Student: The target is a YkyB-like protein from Bacillota, possibly a single domain of it: MRYLKQNELDLASRYLFLSMAITVIRQDRKHMEQGKFKIKEPYMEMLGKMELEARKERRELRKQMDQMKLQVVESGRNDSFTSFLFLAHGYEEKRNYFNPAIRKKVENILFELMRRSQRSVQHDDQQPKVSNGNGPQE

The starting minibinder is: SNPDIHFENQEDIRIFLRFIIRKLEGYERRGRPSSDEMRAVLREVKVLLAKVRKQSNEPNLESAARASELYWRYAAAWRAAQ

The predicted pose of the binder on its target:
Amino acid sequence: MRYLKQNELDLASRYLFLSMAITVIRQDRKHMEQGKFKIKEPYMEMLGKMELEARKERRELRKQMDQMKLQVVESGRNDSFTSFLFLAHGYEEKRNYFNPAIRKKVENILFELMRRSQRSVQHDDQQPKVSNGNGPQE
Amino acid sequence: SNPDIHFENQEDIRIFLRFIIRKLEGYERRGRPSSDEMRAVLREVKVLLAKVRKQSNEPNLESAARASELYWRYAAAWRAAQ
Repeated sequence: MRYLKQNELDLASRYLFLSMAITVIRQDRKHMEQGKFKIKEPYMEMLGKMELEARKERRELRKQMDQMKLQVVESGRNDSFTSFLFLAHGYEEKRNYFNPAIRKKVENILFELMRRSQRSVQHDDQQPKVSNGNGPQE
Repeated sequence: SNPDIHFENQEDIRIFLRFIIRKLEGYERRGRPSSDEMRAVLREVKVLLAKVRKQSNEPNLESAARASELYWRYAAAWRAAQ
């Protein structure tokens, strides 16, 4: 029997792994700033946009979690596993994740943020001007 | 006691089983004698991985329970070999 609803668990899980992704991005930005790159500005700009997107989403998730009285906290960690407690309205559920699976979930979020940031960059940049009339199909 | 391992989907199980395979095969490649239990766990993990690859990505409690059992057997066998 489940004490928390699936949507509550999904929301808190998203918040949890997105928060880890933000930490990874911040660490990678620091490492890239210190690294010996010939040209690092495009990578730093992309990481910066990824972090902004991630923080925007995390703020919205935190607002929703606060409305639901929903929390997630780390409860234990070793070389193989990390445990978390999911808490809502006097109920709790413990999840014990295998650490390489956590890394994959964070990696998947980073790929998602990269794709979102690339779409955002294109929409924020000057749209290509059509010097010829584009046909309705080509 | 052996705490429950949370798998959100079958990908989590596949990552987990592949890890066990890599550890046990790596042990053999380094020329160390594998115990009977290490060899049994390796065989059983490979069987479960083949089964999980045929399943949808939706969570499967039977596969998750089996994977957890095999991990703890692997962990015990690994400790005994140190």

Tutor: Every structure and every verdict on binding here comes from computation, with no measurement behind it.

Student: What does E8→L + E11→R + I15→L + F16→W do to the binder?

Tutor: It is predicted to be strongly deleterious, with no reliable placement on the target. In the parent, the best design so far, E8 forms a salt bridge with target R95 and a hydrogen bond with Y97; leucine can make neither. Binder I15 and F16 both rest on target F98, while E11 only grazes the surface. No single substitution can be blamed.

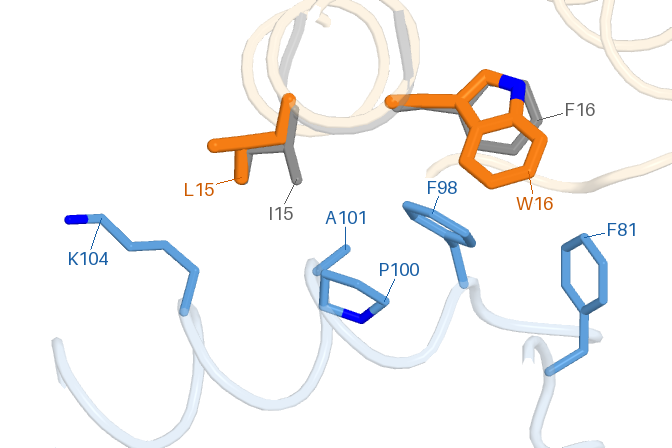
I15→L + F16→W overlaid on the parent's pose by target F81, F98, P100, A101 and K104, with old side chains gray, new ones orange and target residues blue. The close-ups each come from a single predicted structure, whose polar contacts are dashed; the text goes by what most predictions agree on, which may be fewer bonds.

Student: And I15→N alone?

Tutor: That is predicted to be deleterious. I15, in the binder's first helix, lies against target F98, P100, A101 and K104. Asparagine keeps no lasting contact, and binder D12 and F16 lose their packing on A101 and F81, though W72 picks up F81. A polar amide probably suits this largely nonpolar patch poorly.

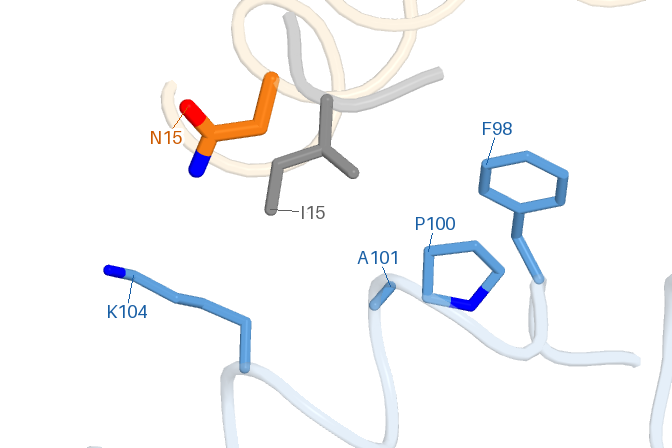
I15→N beside target F98, P100, A101 and K104.

Student: How about D4→E + F16→I + R66→A + A81→S?

Tutor: The set is predicted to be strongly deleterious. Binder position 4 keeps its backbone hydrogen bond to target N96, and positions 66 and 81 make no lasting contact. I16 retains target F98 but loses F81, as does binder Y71. Thinner packing around F81 may matter, and a new hydrogen bond from binder E44 to target S80 does not compensate.

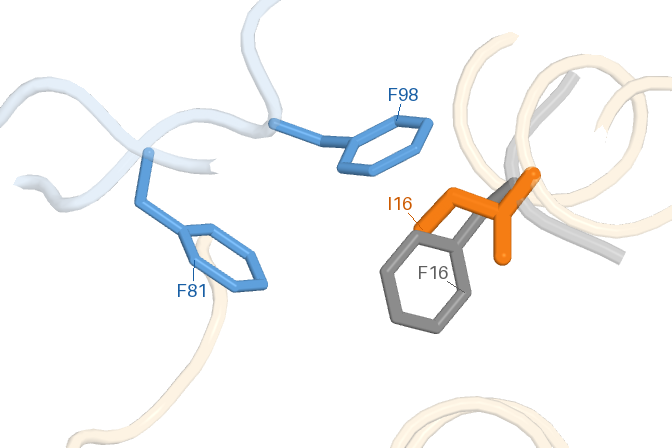
F16→I beside target F81 and F98.

Student: What about H6→E + E8→L + D12→K + F16→Y?

Tutor: Together they are predicted to be severely deleterious, leaving no trustworthy pose. The parent's H6 lies against target R95 and Y97 and pairs backbones with N96 on a target strand. Binder E8 and D12 form salt bridges with R95 and K105. Removing both acids and putting lysine near K105 plausibly hurts, though positions 6 and 16 could contribute.

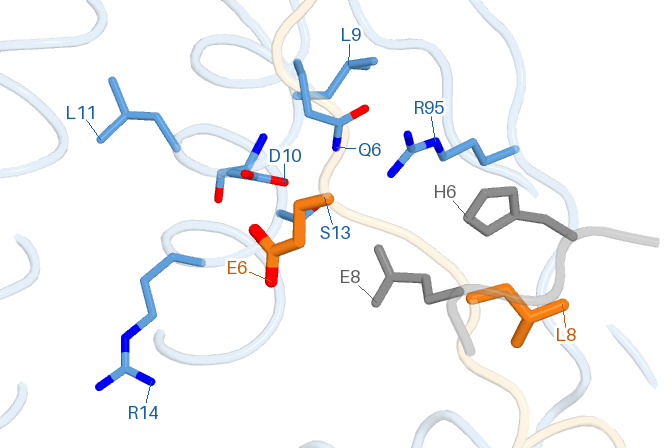
E8→L + H6→E overlaid on the parent's pose near target D10, S13, R14 and R95.

Student: And I5→K + I15→H + F16→Y + Y71→S?

Tutor: This too is predicted to be strongly deleterious, without a dependable pose. Binder I5, F16 and Y71 all touch target F81 in the parent, and I15 covers the patch around F98. Making them all more polar likely undermines the hydrophobic contact.

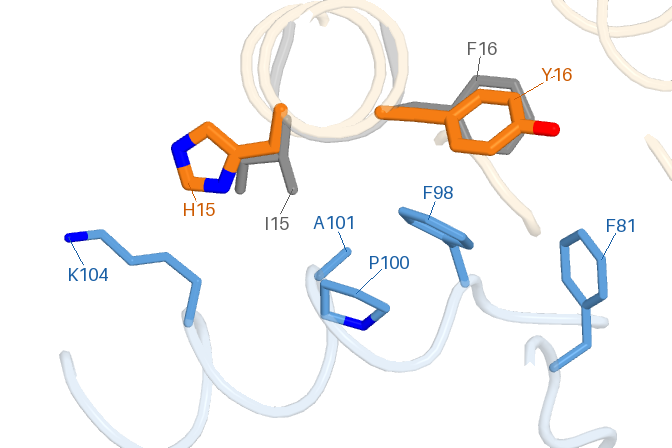
I15→H + F16→Y overlaid on the parent's pose by target F81, F98, P100, A101 and K104.

Student: What happens with D4→S + I5→Q + E11→Y + F16→Q?

Tutor: The variant is predicted to be highly deleterious. It sits differently, and none of the new residues stays in touch with the target. The bond from binder position 4 to N96 disappears, along with the packing of I5 and F16. Glutamine may be a poor partner for the target's phenylalanines.

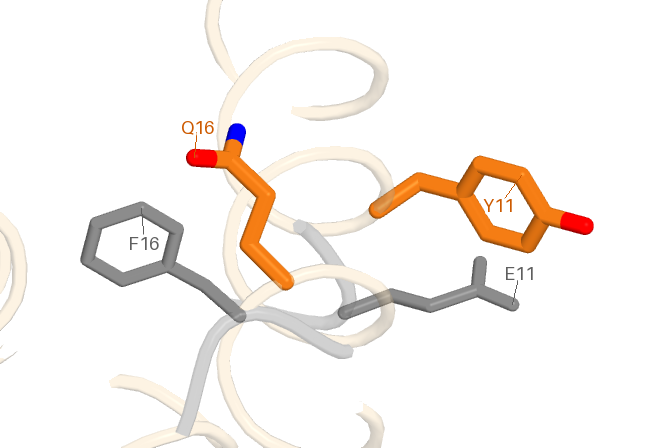
F16→Q + E11→Y with the parent overlaid on the variant's pose, and no target residue near enough to draw.

Student: What does S68→N do?

Tutor: It is predicted to be beneficial, and becomes the parent. Neither side chain at this spot in the binder's third helix holds a target contact. Elsewhere, binder P3 now touches target N96 while D4 loses its hydrogen bond there, an exchange that does not clearly explain the gain.

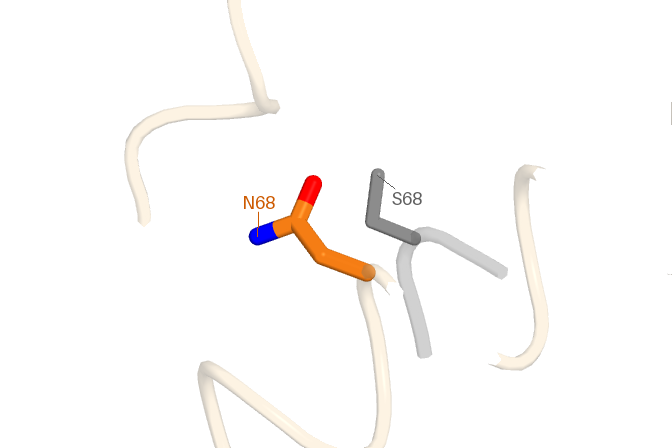
S68→N, with no target residue near enough to draw.

Student: And G26→D?

Tutor: That is predicted to be neutral, so it is not kept. Neither glycine nor aspartate engages the target from this part of the first helix.

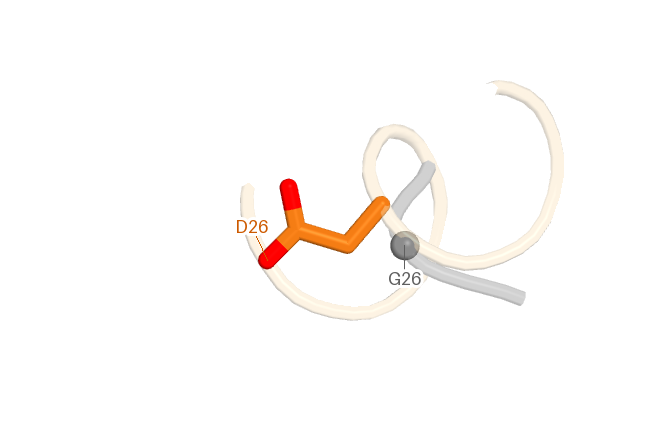
G26→D, with no target residue in range.

Student: S34→L?

Tutor: It is predicted to be neutral as well, and the parent stays. This binder loop position has no lasting contact either way, so leucine adds no packing against the target.

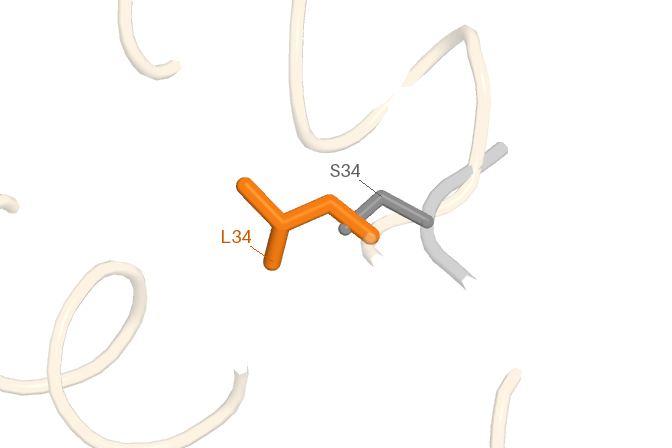
S34→L, with no target residue nearby to show.

Student: What about F16→I by itself?

Tutor: Alone it is predicted to be strongly deleterious. This parent's F16 rests on target F98, and with isoleucine no convincing pose emerges. The smaller, branched side chain may fail to replace the ring in these surroundings.

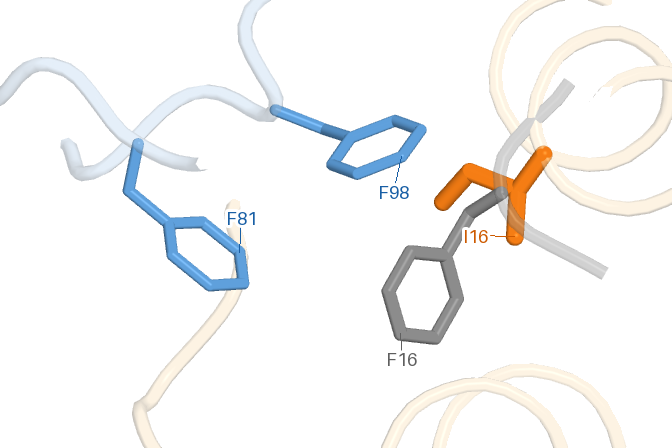
F16→I near target F81 and F98.

Student: And P3→F?

Tutor: This substitution is predicted to be beneficial and is carried forward. Proline, in the binder's N-terminal loop, touched only target N96. Phenylalanine also reaches F81, and binder D4 regains its backbone hydrogen bond to N96. Either the added packing or a loop freed from proline's constraint could help.

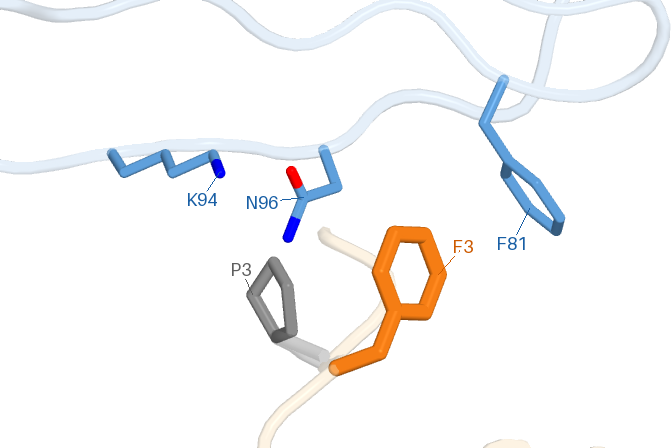
P3→F beside target F81, K94 and N96.

Student: How does F16→I fare with F3 in place?

Tutor: It is again predicted to be strongly deleterious. The contact between binder F16 and target F98 gives way to an unreliable pose, so F3 does not rescue it.

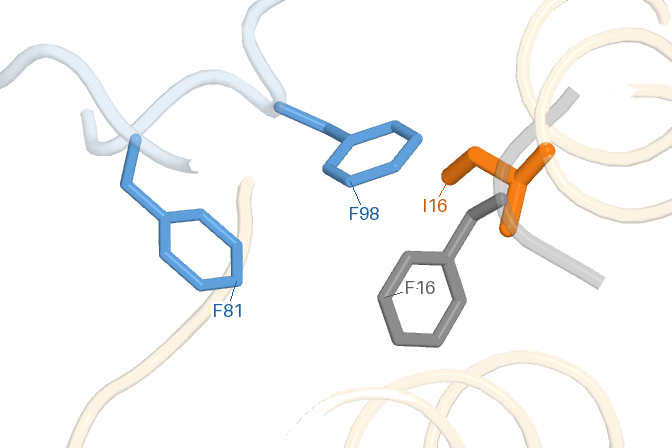
F16→I in the F3 background, with target F81 and F98.

Student: What of F3→Y + E8→M + N9→T + F19→Y?

Tutor: The combination is predicted to be sharply deleterious, and the pose shifts. Binder Y3 loses F81 and N96, D4 loses its hydrogen bond, and T9 no longer brushes K105. M8 lies against target F17, Y97 and K105 but cannot reproduce glutamate's salt bridges to R95 and K105 or its hydrogen bond to Y97. Y19 still touches F98, which points toward the loop as the trouble.

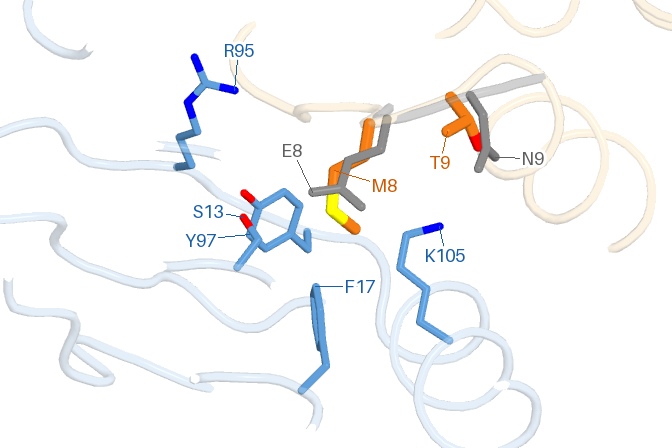
E8→M + N9→T among target S13, F17, R95, Y97 and K105.

Student: And F3→S?

Tutor: It is predicted to be neutral, and F3 stays. Serine gives up target F81 and only skims N96. The ring therefore seems dispensable, and the earlier gain may owe something to removing proline.

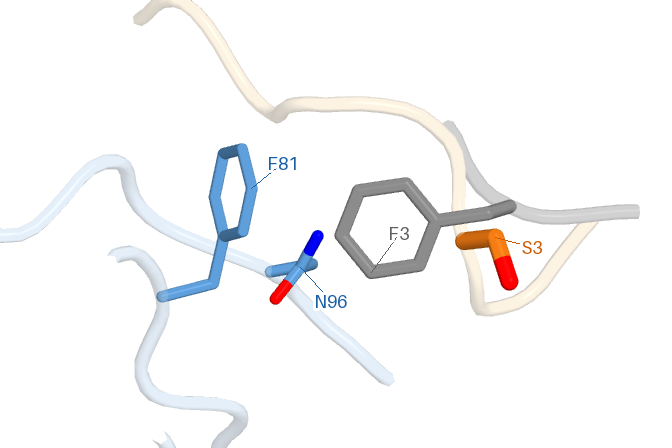
F3→S beside target F81 and N96.

Student: What does N9→L do?

Tutor: That is predicted to be deleterious. Both side chains just brush target K105, but neighboring binder E8 stops packing against Y97. Leucine may alter the loop's shape; its own contacts do not explain the loss.

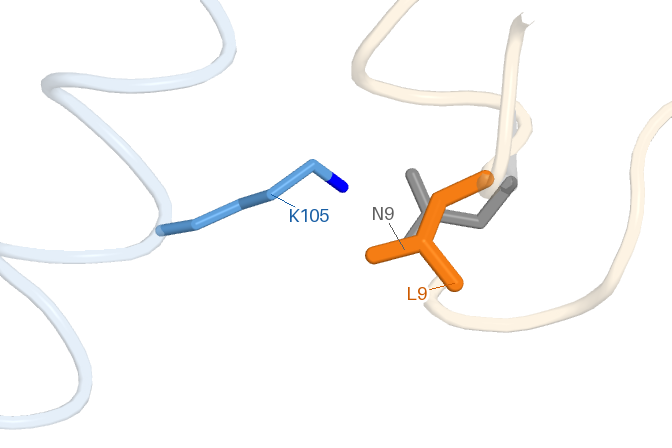
N9→L near target K105.

Student: How about F3→W + I5→T + D12→Y + I15→M?

Tutor: These are predicted to be strongly deleterious. Binder M15 keeps isoleucine's partners, but W3 moves to target K94, and T5 trades F81 for N96 and Y97. Y12 packs against A101, K104 and K105 without aspartate's salt bridge. The D4 hydrogen bond and the E8 bridge to R95 also vanish, suggesting that bulk cannot replace these polar links.

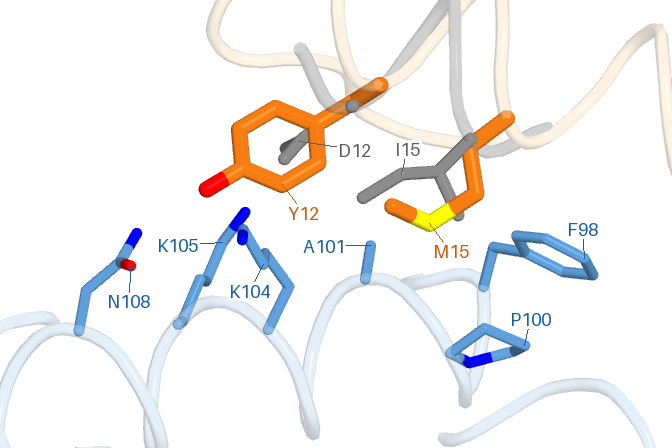
I15→M + D12→Y by target F98, P100, A101, K104, K105 and N108.

Student: And Q10→A + F16→I + F19→H + V47→A?

Tutor: The set is predicted to be beneficial and becomes the parent. Binder I16 touches both target F81 and F98, where this parent's F16 touched only F98. H19 keeps the F98 contact, and positions 10 and 47 hold none. The gain comes despite binder E8 losing its packing on Y97 and approaching the like-charged target D10. Since F16→I alone was predicted to be deleterious, the accompanying substitutions presumably accommodate it, though none can be singled out.

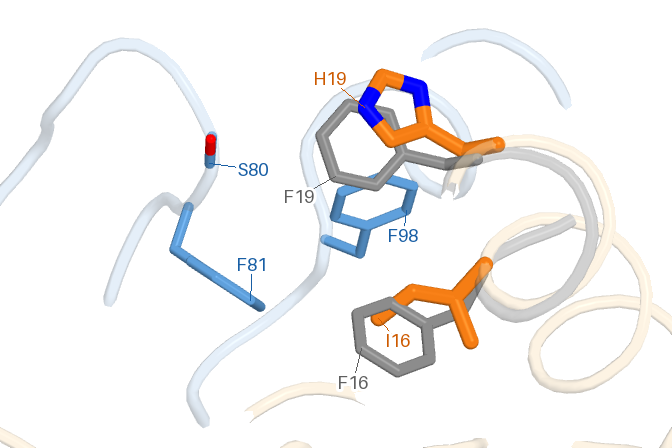
F16→I + F19→H beside target S80, F81 and F98.

Student: What about D4→Q + H6→Y + I16→L + H19→M?

Tutor: This variant is predicted to be neutral and is not kept. Binder Q4 and Y6 preserve the backbone bonds to target N96, and Y6 adds a hydrogen bond to R95. L16 and M19 touch F98, but L16 misses F81. Binder E8 leaves target D10 and packs on K105, losing its polar links to R95 and Y97. Gains and losses may cancel.

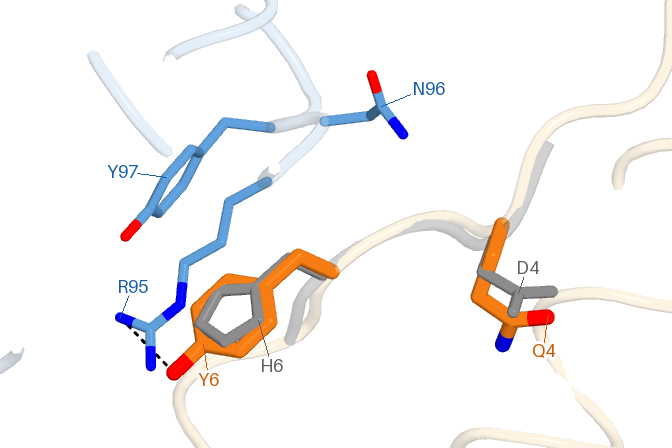
H6→Y + D4→Q along target R95, N96 and Y97.

Student: And F3→P + I16→L + K51→E + E58→K?

Tutor: They are predicted to be neutral overall, so the parent stands. Binder positions 3 and 16 both lose target F81, but W72 takes it up, perhaps compensating. P3 only grazes N96, L16 keeps F98, and neither charge reversal makes a lasting contact. Proline is thus tolerated in this setting.

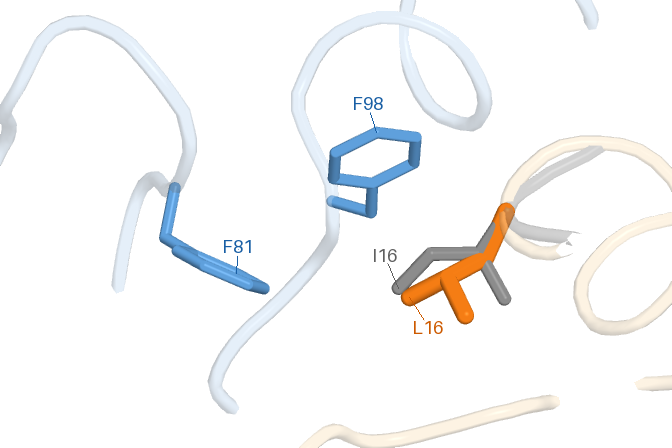
I16→L beside target F81 and F98.

Student: Which design comes out best?

Tutor: The one carrying P3→F + Q10→A + F16→I + F19→H + V47→A + S68→N, predicted to be far better than the start, with a confidently modelled interface: SNFDIHFENAEDIRIILRHIIRKLEGYERRGRPSSDEMRAVLREVKALLAKVRKQSNEPNLESAARANELYWRYAAAWRAAQ

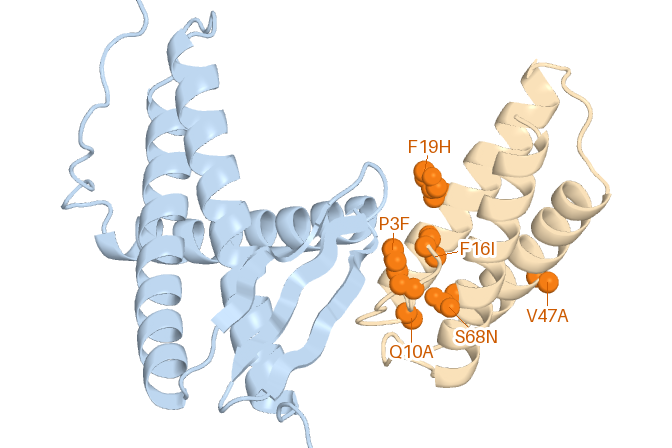
The final complex, with the target pale blue, the binder pale orange and side chains that differ from the start as orange spheres.

Student: What does this target want from a binder?

Tutor: The predictions favor hydrophobic cover for target F81 and F98. Binder position 15 suits a nonpolar side chain such as isoleucine, while I5 and Y71 flank F81. Position 16 takes phenylalanine, or isoleucine or leucine only alongside other substitutions. Position 19 reaches F98 with phenylalanine, histidine or methionine.

They also favor a loop whose backbone bonds to target N96 from positions 4 and 6, with a ring at 6 lying on R95 and Y97. Position 3 is more forgiving. Acids at 8 and 12 complement target R95 and K105, although that evidence comes from combined substitutions, and one neutral variant loses the R95 bridge.

The predictions argue against asparagine at 15, leucine at 9, isoleucine at 16 without accompanying changes, and making several of the hydrophobic contacts polar at once.